Designing a minibinder against nodulation protein NolA

Target, NolA or a domain of it: MDDERPELLTIGRLAHRTGLSVRTLRFWSDEGAVPPVARSAGGYRLYDAESVARVELVRTLRELGLGLDDVCRVLSGRTTVAEVADAHVAALDAQIRSLKVSRAVLSTVAKRGSTVEETALMNRLARLSAAERKQIIDEFKEEVFGGLGDPRLRDRMRTFSIELADDPTPEQVDAWIELAELVRDPGFRARLRTWMELNTPVPGQGLPRGASIWWARQIVQTVAEVRKGGVAPEGPTAAEVLSELFGDADRAAVLRSLEAGIEAGAENYRRLVARVRGQESSPDATEELEWLARALRAAGQV

Starting minibinder: SSEEEDEKNIQRILDLVEKGDDDNIEEIVELYKKILPRNKKAAMDILAYIFLRMFAYGSNPFSVRVFDLLLEELKKSQ

Co-folded model of the target and the binder:
Amino acid sequence: MDDERPELLTIGRLAHRTGLSVRTLRFWSDEGAVPPVARSAGGYRLYDAESVARVELVRTLRELGLGLDDVCRVLSGRTTVAEVADAHVAALDAQIRSLKVSRAVLSTVAKRGSTVEETALMNRLARLSAAERKQIIDEFKEEVFGGLGDPRLRDRMRTFSIELADDPTPEQVDAWIELAELVRDPGFRARLRTWMELNTPVPGQGLPRGASIWWARQIVQTVAEVRKGGVAPEGPTAAEVLSELFGDADRAAVLRSLEAGIEAGAENYRRLVARVRGQESSPDATEELEWLARALRAAGQV
Amino acid sequence: SSEEEDEKNIQRILDLVEKGDDDNIEEIVELYKKILPRNKKAAMDILAYIFLRMFAYGSNPFSVRVFDLLLEELKKSQ
């Protein structure tokens, strides 16, 4: 039986054995992650079989993205792998969130053909804190809803919030960007307030004339069926449909309410809110509402 | 008084709507049926509130179901 001493490896042989570059191993050796076990008579660094195992461990931790300082702390017993892994997972989660935001912004920019200035605004809106998002929504809510209807109902409208989830999907981030841009626009706020006033009960007066939008789901369904049949809004069949839908209601008031909602982009707003919340919304009724407005206009003097 | 009872029932409906619990839908409809014959204006105001909430804050299956059931009750009273 030969008395076998552990074979010592040069850094070149260590590199060949482990599949790493000499430069990488020299750096790890200099940082203390893989110290040599001896030096040759010529001063060359020498490593043993335990060094090979240590290189494999350092490589594993580095491949997972751990910094060399953290690797050295683990190897010296100053921390545990579990503690460093926990901190690194948190850092990875933050990076993933930031990448999801970047993807959402860039996706929106590509769809719209946005300018540089618009892109900067979208990125800023997408990266707002929960408190900053809440402030934007609260200012909008107060301007549009703060003076509407019965005070008791109005106060309850104020307590409801539009919140983006803590870990939103890219689609929710896209919707938030669009919603935030929309609700910050003074023109939109004014048009939506006008539309809401036309459709909100007034104390002592009840429902405003033309508030038929309350039945919009049934009206929209009827209009959708009629449109499938190829009925033009300006014809006598459409006039019969209007008689069935509205009877003797004040059609001028209905038309004013409907046109105000179309001009405000009320359908777009409604669908954006649902998308921000990650909720299913009713189908886009824009075509049905526009058909209805054309029919009402054609039947009357406008 | 019946006016005080109606006010209490209106507030209860609004509270239950805000909770959004499907288990409360029957109670909402029962309370609405009590209000409707005595105070049609309040019954319509409740529908307006639910509609405005769905519009302003997004619809969900609960709010759509409640709105449809209350609208059916209103139509029956005519």

The binder's first helix lies against target Arg152 and Arg156. Its third helix covers a largely hydrophobic surface including Phe145, Met157, Trp195 and Tyr269, and its fourth reaches Arg217 and Gln218. Residues numbered up to 78 are the binder's; higher numbers are the target's. Every structure and effect on binding here comes from computation, not experiment.

1. Q: Binder Lys75 rests against target Gln218 and hydrogen-bonds to it. Does changing lysine 75 to tyrosine improve predicted binding over the starting design?
A: No, it is on a par, so the start remains the working design. The tyrosine cannot be placed reliably, leaving the result without a structural explanation.

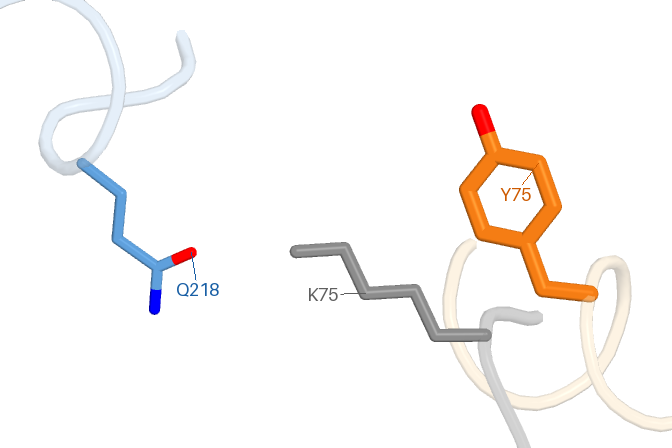
Lysine 75 to tyrosine beside target Gln218, with the old side chain gray, the new one orange and the target blue. Here and below, any dashes link polar atoms that lie close in one sampled model; the text follows the consensus of the predictions, so the two can differ.

2. Q: Binder Ala48, in the third helix, touches target Trp214. For the alanine 48 to phenylalanine variant, which way does predicted binding move, if at all?
A: Sharply upward, and Phe48 joins the working design. The ring keeps Trp214 and reaches target Asn199, Thr200 and Pro201. The pose shifts, bringing binder Leu52 and Phe55 against target Phe145, while Met44 leaves Trp214. The ring probably fills space that a methyl group cannot, though the repositioning may also contribute.

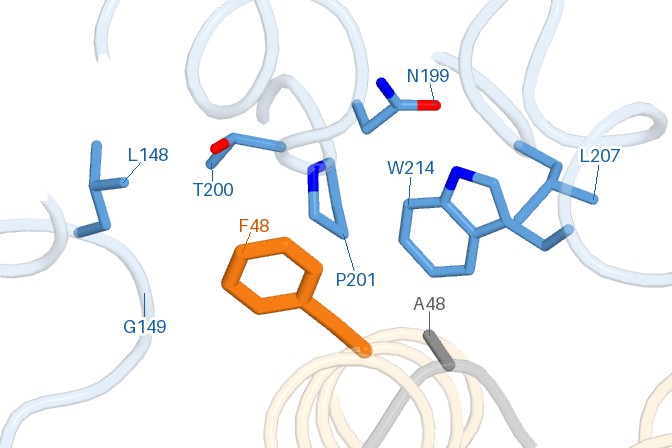
Alanine 48 to phenylalanine, with target Asn199, Thr200, Pro201 and Trp214.

3. Q: Binder Ala56 only grazes target Phe160, Ile162, Tyr269 and Val273. Would skipping alanine 56 to phenylalanine mean missing a better binder?
A: No, predicted binding is about the same, and alanine stays. The ring meets target Phe140, Lys141, Phe145 and Met157, but binder Phe55 loses Phe145, and Phe48 and Phe67 lose Trp214. The gains and losses plausibly cancel.

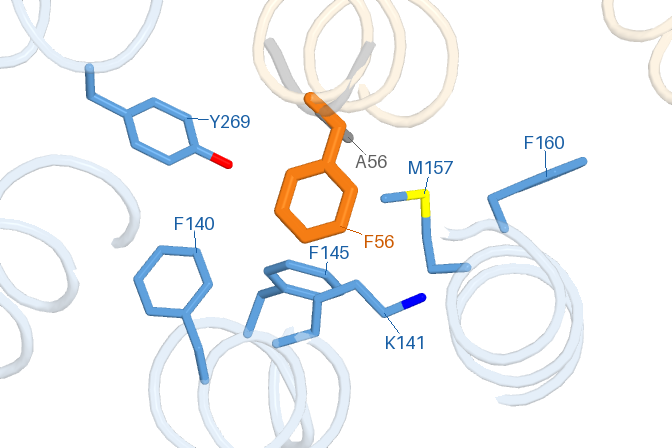
Alanine 56 to phenylalanine, with target Phe140, Lys141, Phe145 and Met157.

4. Q: Binder Tyr57 lies against target Phe160, Ser161 and Arg277. Does tyrosine 57 to tryptophan improve on the working design?
A: No, modelled binding is comparable, and the variant is set aside. Tryptophan still touches Phe160 and Ser161, hydrogen-bonds to the Ser161 backbone, and bonds to Arg277 through its own backbone. One large aromatic seems to serve much like the other.

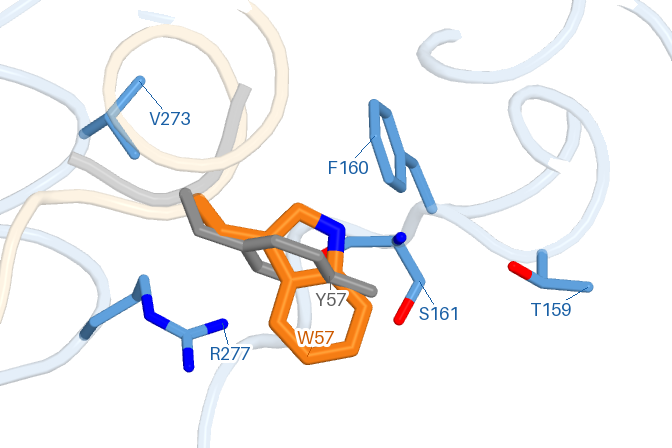
Tyrosine 57 to tryptophan, with target Phe160, Ser161 and Arg277.

5. Q: Binder Glu7 forms a salt bridge with target Arg152, while Phe55 sits among target Phe145, Leu192, Trp195, Ala266 and Tyr269. With glutamate 7 to methionine plus phenylalanine 55 to leucine, what is the direction of any change?
A: Downward: predicted binding deteriorates, and neither is kept. Met7 touches Arg152 without pairing charges. Leu55 picks up target Met196 but loses Leu192 and Ala266. The missing salt bridge, a less well filled hydrophobic pocket or both could be responsible.

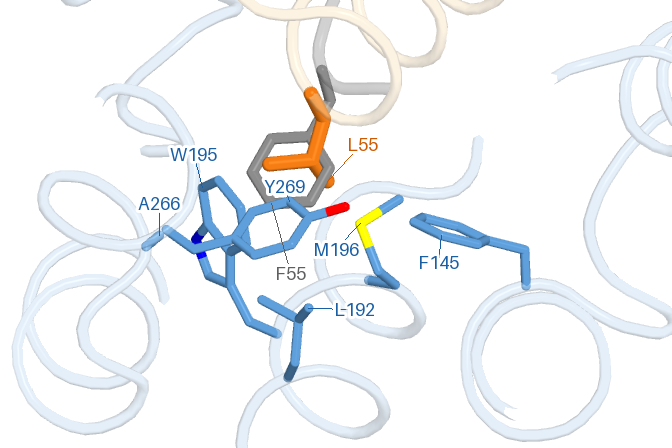
Phenylalanine 55 to leucine, with target Phe145, Leu192, Trp195, Met196, Ala266 and Tyr269.

6. Q: Binder Phe51 contacts target Trp195 and Met196. Would leaving out phenylalanine 51 to tyrosine forfeit an improvement?
A: No, computed binding is about level, so phenylalanine remains. The tyrosine lies against target Ile213 and Trp214 instead, apparently trading one hydrophobic patch for another of similar value.

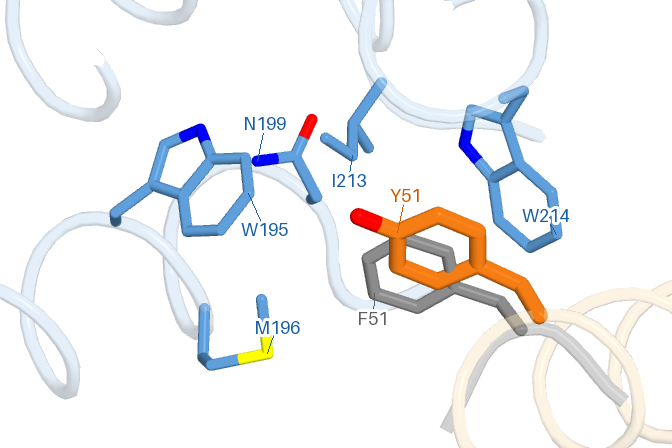
Phenylalanine 51 to tyrosine, with target Trp195, Met196, Ile213 and Trp214.

7. Q: Binder Glu18, in the first helix, leans on target Arg156 and forms a salt bridge with it. Does glutamate 18 to alanine improve binding over the working design?
A: No, the prediction is on a par, and glutamate stays. Alanine loses the bridge and only brushes target Phe160. This charge pair may be dispensable because binder Asp15 also pairs with Arg156.

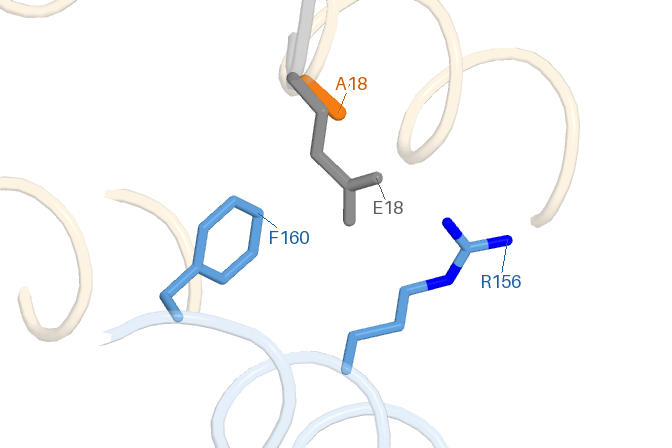
Glutamate 18 to alanine, with target Arg156 and Phe160.

8. Q: Binder Gln11 hydrogen-bonds to target Arg156, and Leu14 nestles against Leu153 and Arg156. Which way, if either, does binding go with glutamine 11 to alanine plus leucine 14 to asparagine?
A: Downward: predicted binding weakens, and the pair is discarded. Ala11 makes no lasting contact, and Asn14 retains only Arg156. The salt bridges from binder Glu7 to Arg152 and Asp15 to Arg156 also disappear. Together the replacements seem to loosen the first helix's hold, though their shares cannot be separated.

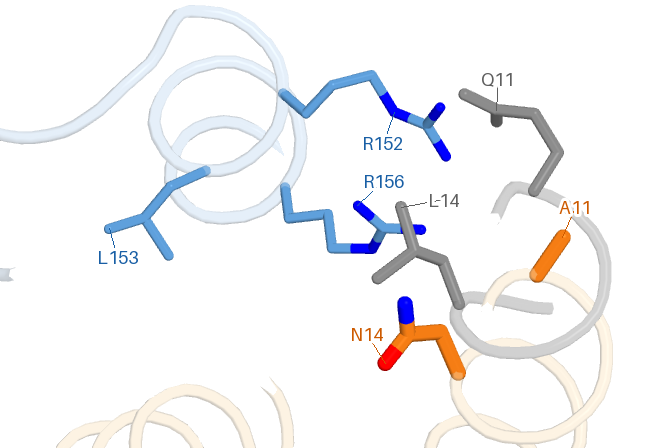
Glutamine 11 to alanine and leucine 14 to asparagine, with target Arg152, Leu153 and Arg156.

9. Q: Binder Tyr57 still touches target Phe160, Ser161 and Arg277. Would skipping tyrosine 57 to glycine mean missing a better binder?
A: Yes, it is predicted to bind better, and Gly57 enters the working design. Its backbone hydrogen-bonds to Arg277, and binder Arg53 gains a hydrogen bond to target Thr159, although some hydrophobic contacts elsewhere lapse. Tryptophan makes the same Arg277 bond without benefit, so that bond alone is an unlikely cause. Removing the bulky ring may let this end of the third helix settle more favorably.

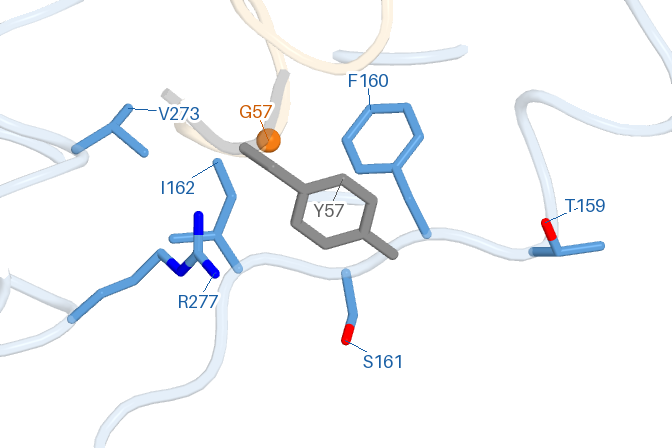
Tyrosine 57 to glycine, with target Thr159, Phe160, Ser161 and Arg277.

10. Q: Binder Asp45 touches target Leu153 and sits near the likewise negative Asp150, while Tyr49 covers Leu153, Arg156 and Met157. Does aspartate 45 to asparagine plus tyrosine 49 to leucine improve on the working design?
A: No, expected binding is similar, and neither is adopted. Asn45 rests against Asp150, and Leu49 keeps the tyrosine's partners. Any relief of charge repulsion may be offset by the loss of binder Lys41's salt bridge to Asp150.

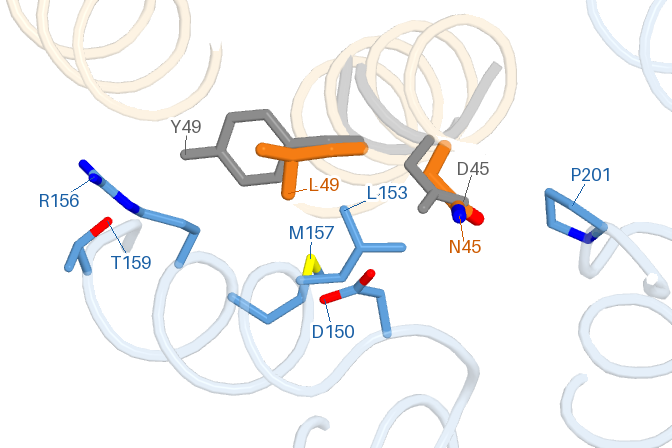
Aspartate 45 to asparagine and tyrosine 49 to leucine, with target Asp150, Leu153, Arg156 and Met157.

11. Q: Binder Leu71, in the fourth helix, skims target Leu207, Trp215 and Ala216. For leucine 71 to phenylalanine, what is the direction of any change?
A: Predicted binding shows no clear movement, so the working design stands. The ring settles against target Leu207, Trp214 and Trp215, and binder Phe48 regains Trp214. The contacts do not explain why this closer packing brings no benefit.

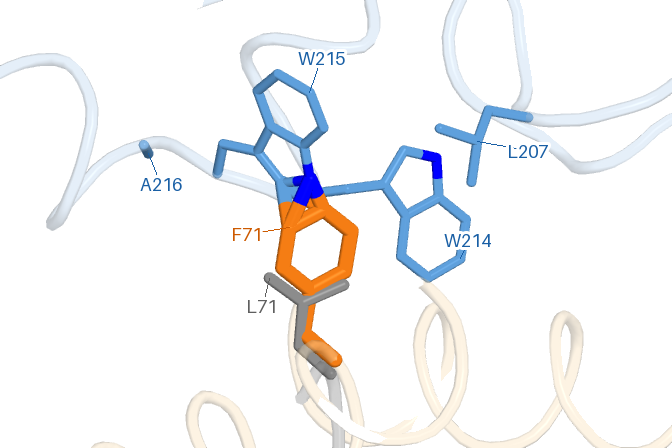
Leucine 71 to phenylalanine, with target Leu207, Trp214, Trp215 and Ala216.

12. Q: Binder Ile10 makes glancing contact with target Arg152. Would omitting isoleucine 10 to methionine forfeit an improvement?
A: No, modelled binding is about the same, and isoleucine stays. Methionine also just reaches Arg152, although binder Glu7 now lies against that arginine. Position 10 seems too peripheral for this replacement to matter.

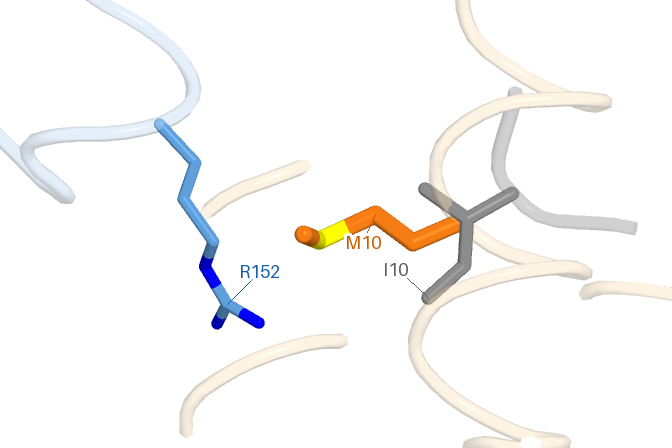
Isoleucine 10 to methionine, with target Arg152.

13. Q: Binder Tyr49 contacts target Leu153, Arg156 and Met157, while Phe51 now meets Met196, Trp214 and Trp215. Does tyrosine 49 to tryptophan plus phenylalanine 51 to leucine improve on the working design?
A: No, predicted binding is on a par, and neither is carried forward. Trp49 keeps the same partners, and Leu51 holds only Trp215. Both positions appear to tolerate hydrophobic side chains of different sizes, though opposing effects could be hidden in the pair.

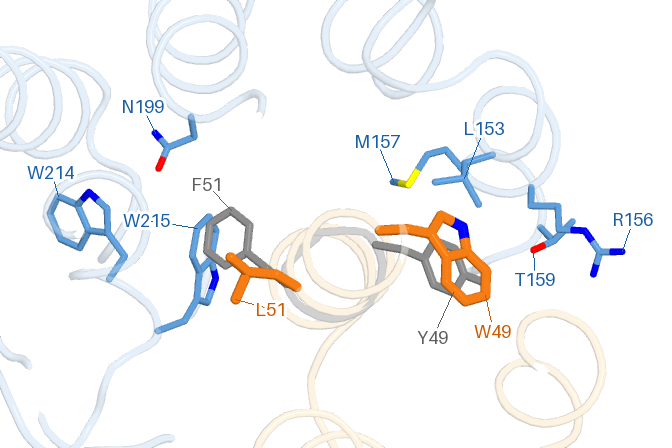
Tyrosine 49 to tryptophan and phenylalanine 51 to leucine, with target Leu153, Arg156, Met157, Trp214 and Trp215.

14. Q: Binder Asp68 has no persistent target partner in the working design. Which way, if either, does aspartate 68 to glutamate move binding?
A: Neither way in the prediction, and aspartate remains. The longer side chain carries the same charge and only grazes target Arg217 and Gln218, probably too lightly to help.

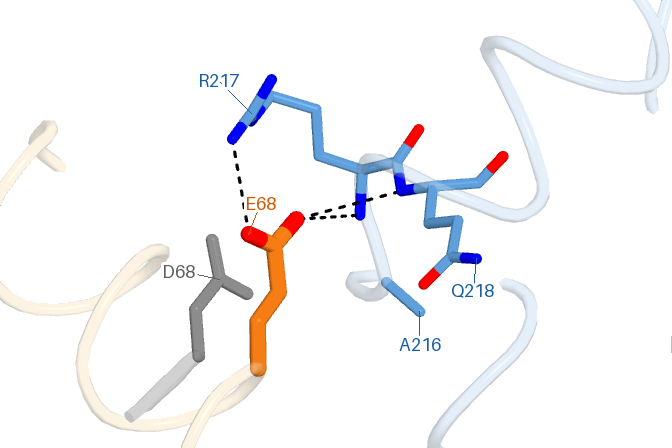
Aspartate 68 to glutamate, with target Ala216, Arg217 and Gln218.

15. Q: Binder Asp45 lies against target Leu153 and near Asp150, while Leu71 brushes Leu207, Trp215 and Ala216. Would skipping aspartate 45 to tyrosine plus leucine 71 to phenylalanine mean missing a better binder?
A: Yes, predicted binding improves, and both are kept. Tyr45 hydrogen-bonds to target Asp150 and Arg152 and lies against both and Pro201, while Phe71 meets Gln218. Binder Lys41 loses its bridge to Asp150, and Phe48 exchanges Pro201 for Leu207. Tyrosine plausibly replaces repulsion with packing and hydrogen bonds that the shorter asparagine does not make. Because Phe71 alone changes little in variant 11, the gain seems to need Tyr45, though the two may cooperate.

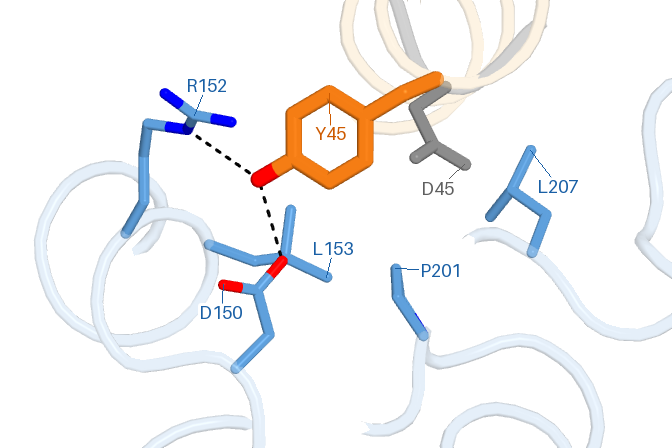
Aspartate 45 to tyrosine, with the old binder laid onto the new pose beside target Asp150, Arg152, Leu153 and Pro201.

The best design overall carries Tyr45, Phe48, Gly57 and Phe71. It is predicted to bind far better than the start, and its interface is modelled with confidence.

Final sequence: SSEEEDEKNIQRILDLVEKGDDDNIEEIVELYKKILPRNKKAAMYILFYIFLRMFAGGSNPFSVRVFDLLFEELKKSQ

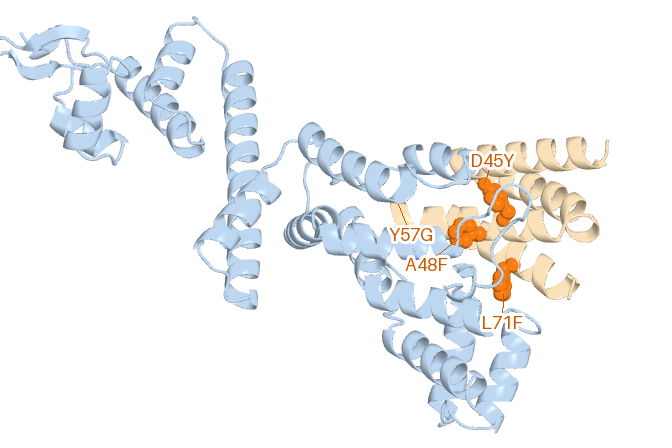
The final complex, with the target pale blue, the binder pale orange and side chains that differ from the start as orange spheres.

The predictions favor an interface built around the binder's third helix. Phenylalanine at 48, near target Asn199 and Leu207, has the strongest support. Glycine at 57 does better than a large aromatic beside the target's Phe160 loop. Tyrosine at 45, tested only alongside Phe71, suits target Asp150 and Arg152. Binder Leu52 and Phe55 cover the hydrophobic surface around target Phe145, Leu192, Trp195 and Met196. On the first helix, the favored arrangement has acidic residues at 7 and 15, a hydrogen-bonding side chain at 11 and a hydrophobic one at 14, facing target Arg152 and Arg156.

The predictions argue against removing the charge at 7 while shrinking Phe55, and against trimming Gln11 while making Leu14 polar; each warning rests on a paired replacement. Binder positions 49 and 51 accept several hydrophobic or aromatic side chains, and the single replacements tried at 10, 18, 56, 68, 71 and 75 leave predicted binding about the same. Added bulk and added contacts do not by themselves ensure a better prediction against this target.